Reading the interface of a nanobody designed against a DUF2564 protein

The target is a DUF2564 family protein from Bacillaceae, or possibly one domain of it. Its site consists of helical surfaces and adjoining loops, with a mix of hydrophobic and charged side chains. The binder is a 116-residue nanobody. All structures and mutation effects here come from computation, and none from experiment.

Target sequence: MDKFSNEEVTTGYNDLKQVEVSIQSAQKMIGTATMSMSPQQLEEATNALNDAKAQLQSAKAHGTGVDEQFLQQCMQSIQTCEQQLTEAKR

Starting nanobody: QVQLQESGGGLVQAGGSLRLSCVASGRPVSDLSNVWFRQAPGKERKFVAAILSQQIVHAESVKGRFTISRDNAKNTVHLQMNSLKPEDTAVYYCHSDTTNGDESYWGKGTQVTVSS

Here is the predicted structure of the unmutated complex.
């Protein structure tokens, strides 16, 4: 039997990594959209932010054993992204 | 090619402290996510703590007792373990990976035994 299921035994870590990756992607796209002021890039940044929200919800649904402070920090990062994106769309 | 070598394990009484080190070679630890896992006898390997690209995270079961840190000048990742309990007894593994998951490295493990 293959030990390929090692990723399943590290499921909690993989979920946390995906949340951080998704937030980083949204932050980068918001930064780009804010510099360009492009409506297309603002839409792409909005989609990336929605993906990050979905990843956080998924991690919360799967995650027992995850540090609550980490989840709180992720929520704060998403809220900051929302504010920045709202301001850029004005 | 990255090689990871753990040290600092041993036998300690409950309430005691240990400091684990993971020395990396071949690549700066700052280029990678750095993680500690542990595996108790007969049980699944479990996440303990990680330094991700923007954040540090600990498993809830060790929060407040364990602290992960990184010394970039020495290319070393540490796990400071305080207030140790018998249930912390396990082989502790150092792990590093890239954000996109295309590189993944494991150390051979170091035994930590906490007696009551």
């Amino acid at each position: 039997m293959d030990k390929f299921s090692n990723e399943e035994v590290t499921t909690g870590y993989n979920d946390l990594k995906q949340v951080e990756v998704s937030i980083q992607s949204a932050q980068k796209m918001i930064g780009t959209a804010t510099m360009s002021m492009s409506p297309q890039q603002l839409e792409e940044a909005t989609n990336a932010l929605n993906d990050a929200k979905a990843q956080l919800q998924s991690a919360k649904a799967h995650g027992t054993g995850v540090d609550e402070q980490f989840l709180q920090q992720c929520m704060q990062s998403i809220q900051t992204c929302e504010q920045q994106l709202t301001e850029a769309k004005r | 090619q990255v090689q990871l070598q753990e040290s600092g394990g041993g036998l300690v009484q409950a309430g005691g402290s240990l400091r684990l080190s993971c020395v990396a070679s071949g690549r700066p630890v700052s280029d990678l996510s750095n993680v500690w896992f542990r595996q108790a006898p007969g049980k699944e390997r479990k996440f303990v703590a990680a330094i991700l690209s923007q954040q540090i995270v600990h498993a809830e079961s060790v929060k407040g007792r364990f602290t992960i840190s990184r010394d970039n000048a020495k290319n070393t990742v540490h796990l400071q373990m305080n207030s140790l309990k018998p249930e912390d007894t396990a082989v502790y593994y150092c792990h590093s990976d890239t954000t996109n998951g295309d590189e993944s490295y494991w150390g051979k493990g170091t035994q930590v035994t906490v007696s009551s």

Residues are numbered sequentially along each chain, without an antibody numbering scheme. At the start, binder V35, F37, F47, A50 and L52 gather around target Y13. The binder's CDR2 loop runs past target E20 and F70, while CDR3 meets target K17. Every mutation is in the binder, and each mutant is made from, and compared with, the best design so far.

Is Q54Y/Q55I/V57W a neutral change for binding? Prediction: no, it is highly detrimental. In CDR2, Q54 hydrogen-bonds to target Q27, Q55 lies against target F70, and V57 touches target L16 and F70. The mutant cannot be placed reliably on the target. Lost polar contacts or added bulk could be responsible, but the three mutations cannot be separated.

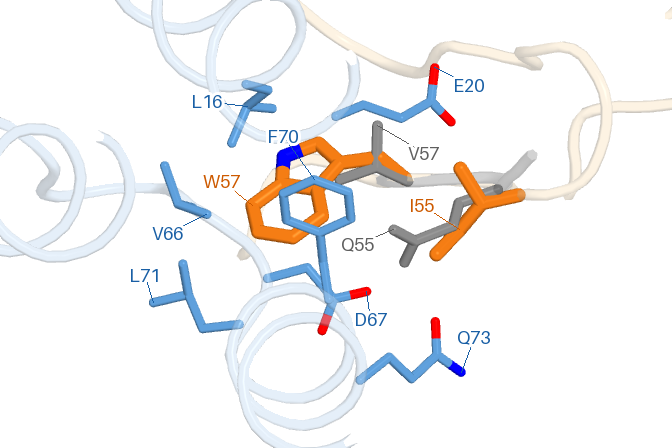
V57W and Q55I overlaid on the earlier pose near target L16, E20 and F70, with old side chains gray, new ones orange and target residues blue. These views use one predicted model apiece and draw its polar contacts as dashes; some don't hold up in repeat predictions, and the text doesn't count them.

Does T99D/G101D weaken or strengthen association with the target? Prediction: it does neither. Both CDR3 positions originally just graze the target. D99 now rests against target V21 and D101 forms a salt bridge with target K17, yet the starting design stays ahead by default. A salt bridge at an exposed edge may barely repay the cost of displacing water.

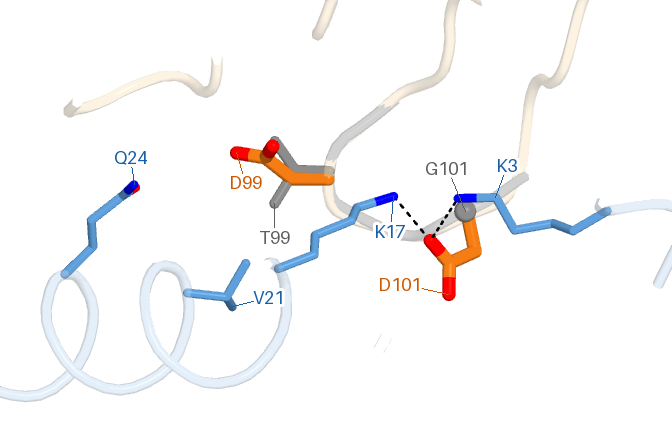
T99D and G101D with target K17, V21 and Q24.

Suppose someone claims that S53N/G101E impairs recognition of the target. Is that true? Prediction: true, recognition suffers. S53 in CDR2 hydrogen-bonds to target E20 and Q24, whereas G101 only brushes target K17. No dependable pose emerges. Asparagine may disturb the serine's bonds, though the glutamate could also contribute.

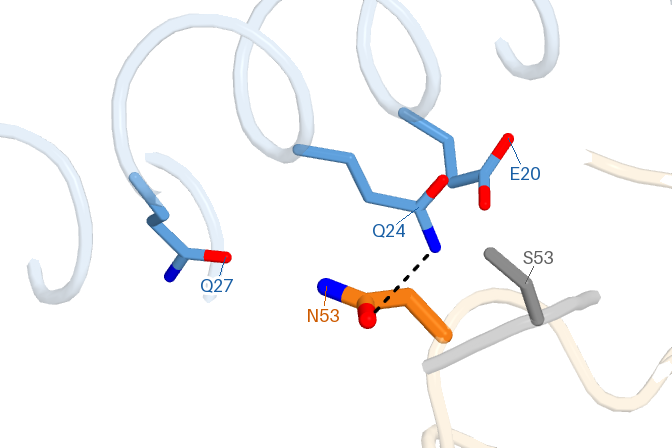
S53N with target E20, Q24 and Q27.

Is L52V/Q54F worse at binding than the best design so far? Prediction: yes, much worse. L52 spans target Y13, E20 and F70, and Q54 bonds to target Q27. The mutant's placement is uncertain, but valine has less reach than leucine and phenylalanine cannot replace an amide's hydrogen bond, so either could hurt.

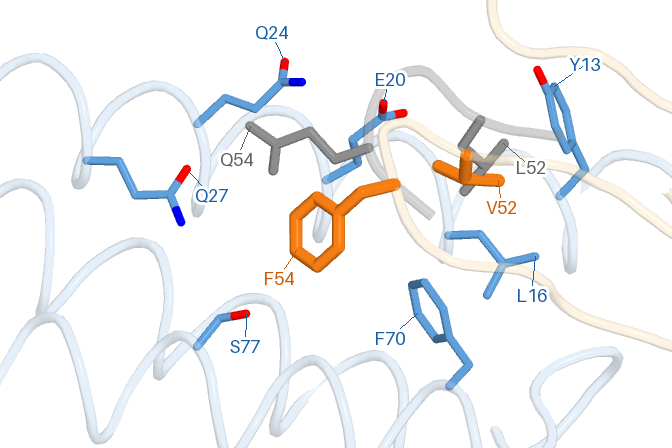
L52V and Q54F with target Y13, E20, Q27 and F70.

Does Q55R/V57G strengthen or weaken the complex? Prediction: it strengthens it. Q55 offered a backbone hydrogen bond to target E20 and contact with F70. R55 forms a salt bridge with E20, stretches along target F70, Q73 and C74, and hydrogen-bonds to S77. G57 gives up valine's packing on target L16 and F70. Elsewhere, binder Q54 loses contact with target Q24, and binder K63 loses its salt bridge to target D67.

Arginine's long chain and charged tip seem well suited to this partly hydrophobic, partly acidic surface, although glycine may share the credit. Both mutations are carried forward.

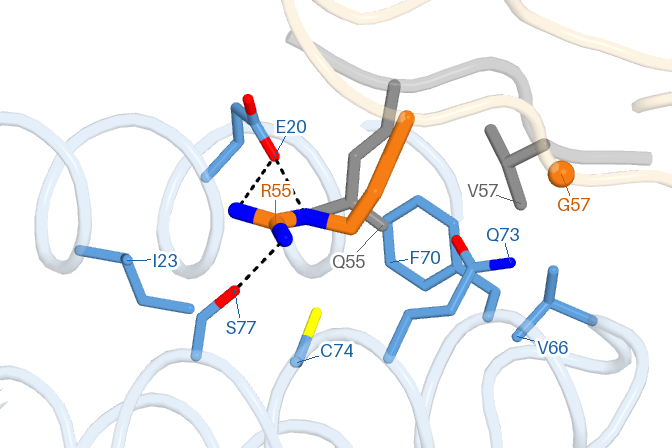
Q55R and V57G with target E20, F70, Q73, C74 and S77.

How does L52K rank against the best design so far? Prediction: far below it. L52 now nestles among target Y13, L16, E20 and F70, and the lysine mutant has no trustworthy pose. Despite the nearby glutamate, this largely hydrophobic patch probably accommodates a charge poorly.

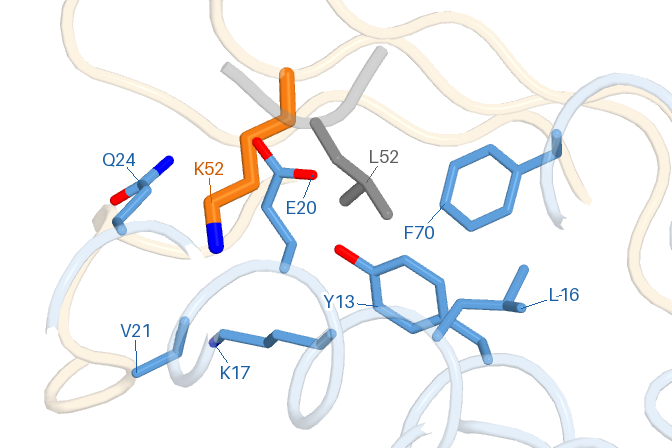
L52K overlaid on the earlier pose, with target Y13, L16, E20 and F70.

Is D97K neutral as far as binding goes? Prediction: no, it is very damaging. D97 in CDR3 packs against and hydrogen-bonds to target Y13 while pairing with target K17. The mutant finds no convincing placement. Removing that pairing and putting a positive charge beside K17 probably both contribute.

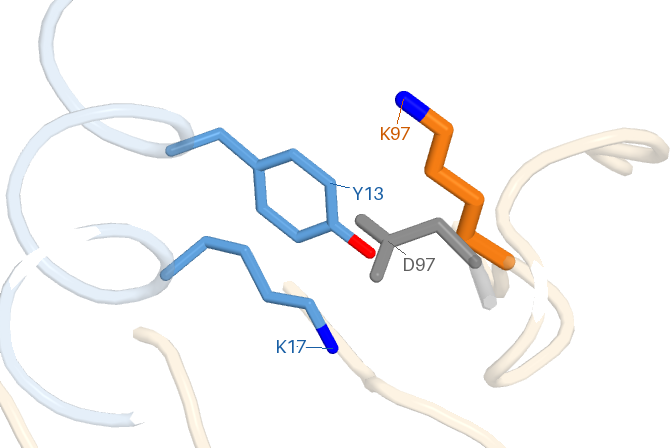
D97K with target Y13 and K17.

Does L52F/S53P/G57S weaken or strengthen the association? Prediction: neither. F52 keeps leucine's partners and adds target K17. P53, like the serine in this design, only skims target E20 and Q24. S57 gains a hydrogen bond to target D67, but binder H58 and E60 lose their backbone pairing with target D67 and G65. Gains and losses may cancel, and the mutant is not kept. Position 52 evidently can hold a larger hydrophobic residue, at least in this company.

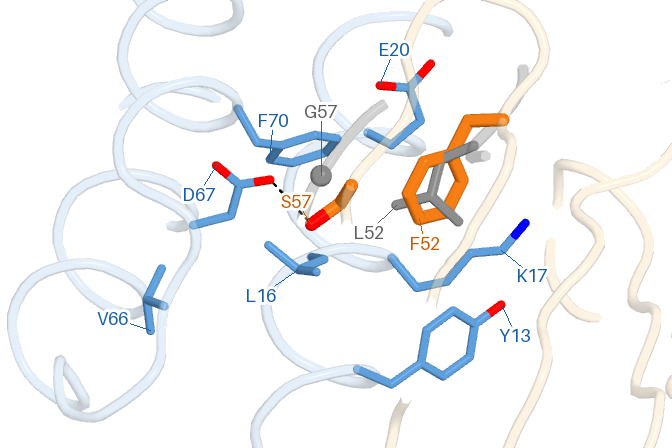
L52F and G57S with target Y13, L16, D67 and F70.

Would S33D/L52D/D102T impair recognition? Prediction: yes, severely. S33 in CDR1 lightly touches target Y13, and D102 in CDR3 has no lasting contact. The mutant yields no reliable pose. L52D is the leading suspect, since it puts an acid in the hydrophobic patch beside target E20, but it is not tested alone.

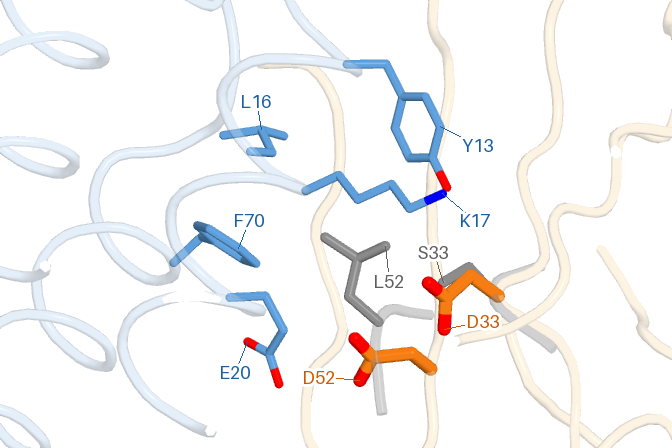
L52D and S33D overlaid on the earlier pose, with target Y13, K17, E20 and F70.

Is S53H/T98Q/G101D a poorer binder than the best design so far? Prediction: yes, poorer. H53 turns a glancing contact into packing on target E20 and Q24, with a hydrogen bond to Q24. Neither Q98 nor D101 engages the target consistently. Meanwhile, binder A50 and D97 stop packing against target Y13, which may cost more than the histidine gains.

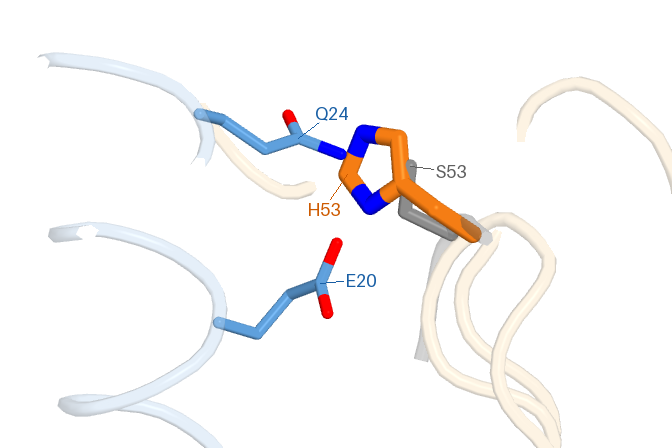
S53H with target E20 and Q24.

Does T99N strengthen or weaken the complex? Prediction: it strengthens it. T99 grazes target K17 and V21, and N99 extends that light contact to Q24. Binder S33 also gains a hydrogen bond to target K17. An amide suits this fairly polar edge, though such small shifts do not fully explain the gain. T99N is carried forward.

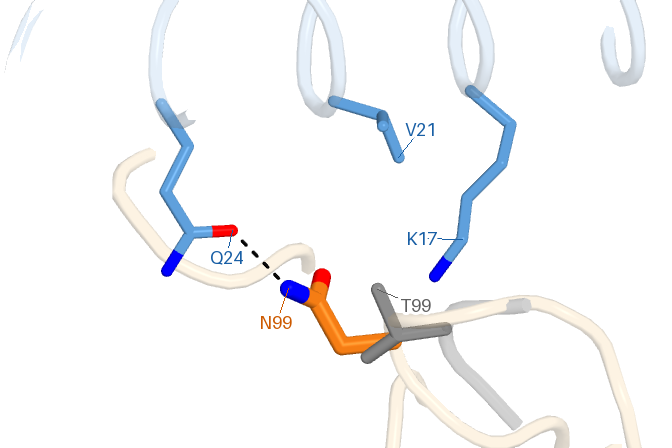
T99N with target K17, V21 and Q24.

Where does H58Y rank against the best design so far? Prediction: level with it. This CDR2 position bonds to target D67 through its backbone, and tyrosine preserves those bonds. That probably explains why exchanging one ring for another matters little. H58 stays.

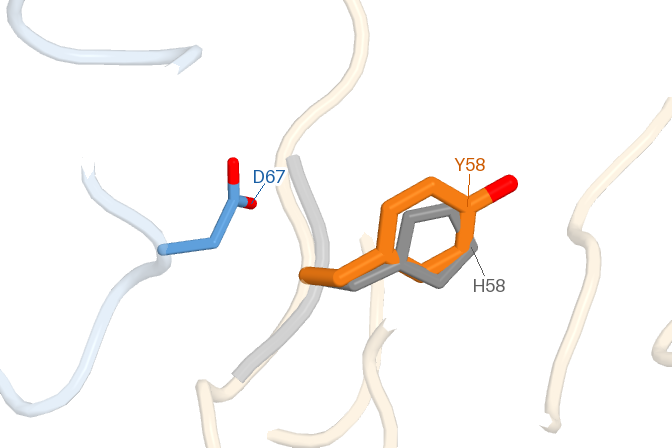
H58Y with target D67.

Is I56N/S104K a neutral change? Prediction: no, it is detrimental. Position 56 in CDR2 only brushes target F70 and Q73 before and after, and position 104 in CDR3 makes no persistent contact. Binder L52 loses its packing on target Y13, while framework F37 and Y93 gain contacts with target V9 and F4. The binder may have shifted, but local contacts do not explain why.

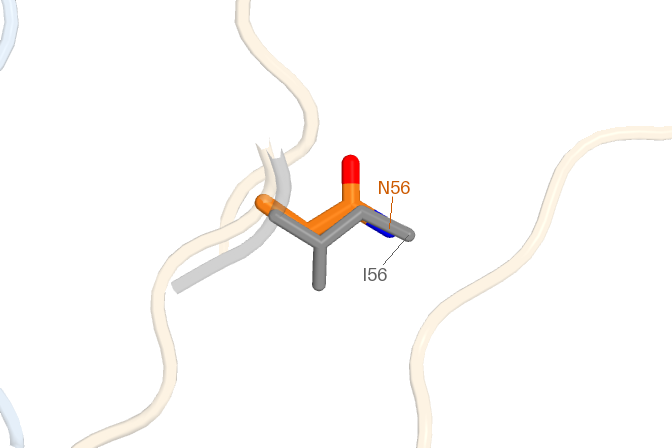
I56N, with no target residue close enough to be drawn.

Does S33N/I56N/A59N weaken or strengthen the association? Prediction: it strengthens it. N33 gives up serine's hydrogen bond to target K17. N56 still skims target F70 and Q73, and N59, like alanine, lies lightly along the target's G65 to D67 loop. Elsewhere, binder D97 gains packing on target K17 and binder N99 on target V21, while binder S53 loses a hydrogen bond to target E20.

The benefit may be indirect, through better seating of CDR3, and no single mutation can claim it. All three are carried forward, including I56N, which fared differently alongside S104K.

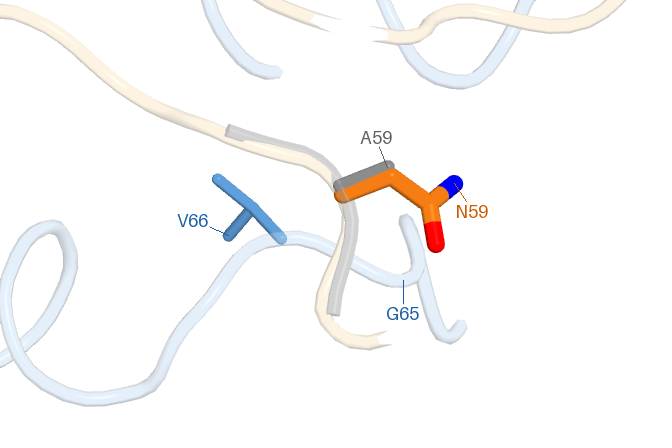
A59N with target G65 and V66.

Is it true that S53H/D97S/S104D impairs recognition? Prediction: true, and greatly. S53 lies against target E20, D97 bridges target Y13 and K17, and S104 has no stable partner. The mutant's pose is unresolved. Serine cannot keep the salt bridge to K17, a plausible cause, although the other mutations may add to the loss.

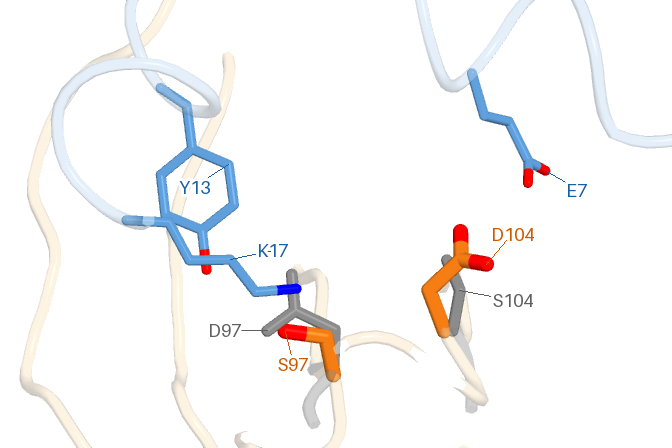
D97S and S104D overlaid on the earlier pose, with target E7, Y13 and K17.

Is S53K/H58D/S104V worse at binding than the best design so far? Prediction: yes, far worse. Again no pose can be trusted. H58D brings an acid to a position whose backbone bonds to target D67, inviting repulsion, and lysine may crowd the place where S53 meets target E20. Both explanations remain inferences.

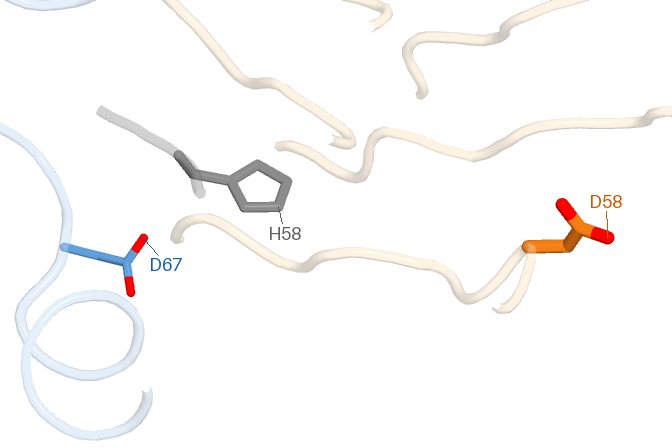
H58D overlaid on the earlier pose, with target D67.

Does S53T/D97E strengthen or weaken the complex? Prediction: it weakens it greatly. T53 retains serine's contacts with target E20. E97 keeps the hydrogen bond to target Y13 and the salt bridge to K17, but no longer packs on K17. Binder T98 loses its backbone bond to K17, and binder K63 its bond to target Q69. The longer acid may displace CDR3, though threonine's part is unknown. Preserving charge and the main contacts does not guarantee a good predicted fit.

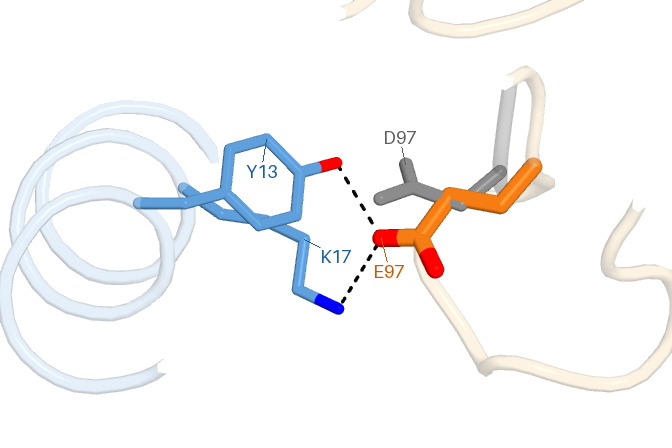
D97E with target Y13 and K17.

How should D97W rank against the best design so far? Prediction: far below it. Tryptophan replaces the small acid between target Y13 and K17 with a bulky, uncharged ring, and no credible pose results. Taken with the lysine, serine and glutamate mutants, this suggests that both charge and length matter here.

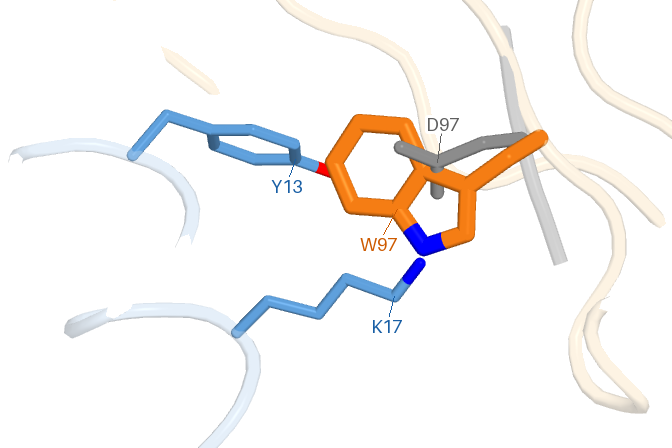
D97W overlaid on the earlier pose, with target Y13 and K17.

The best design overall carries S33N/Q55R/I56N/V57G/A59N/T99N. It is predicted to bind far better than the start, with a confidently modelled interface.

Final nanobody: QVQLQESGGGLVQAGGSLRLSCVASGRPVSDLNNVWFRQAPGKERKFVAAILSQRNGHNESVKGRFTISRDNAKNTVHLQMNSLKPEDTAVYYCHSDTNNGDESYWGKGTQVTVSS

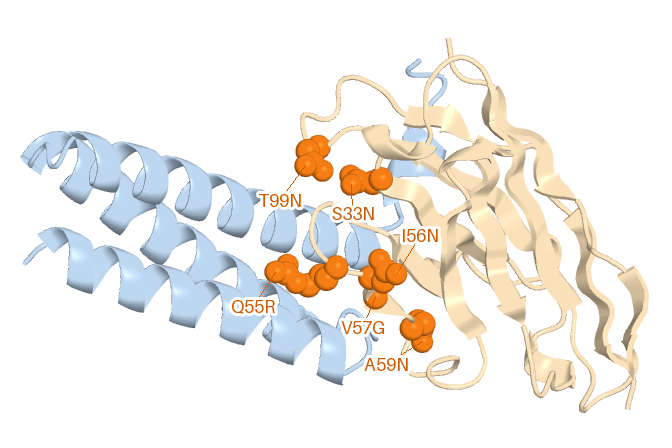
The final complex, with the target pale blue, the binder pale orange and side chains that differ from the start as orange spheres.

For this target, the predictions favor a hydrophobic cradle around its Y13, supplied by binder V35, F37, F47, A50 and L52. Position 52 also reaches target L16 and F70 and does best with a sizeable hydrophobic side chain. They favor aspartate at binder 97, between target Y13 and K17, and arginine at 55, accompanied by glycine at 57, to link target E20, F70 and S77. Binder S53 and Q54 hold target E20 and Q27, asparagine at 99 meets target V21 and Q24, and the backbones of binder 58 and 60 pair with the target's G65 to D67 loop.

The predictions argue against a charge at 52 or any of the tested replacements for D97. With less certainty, since these changes come in groups, they also disfavor aromatics at 54 and 57, an acid at 58, and extra edge contacts gained at the expense of packing on target Y13.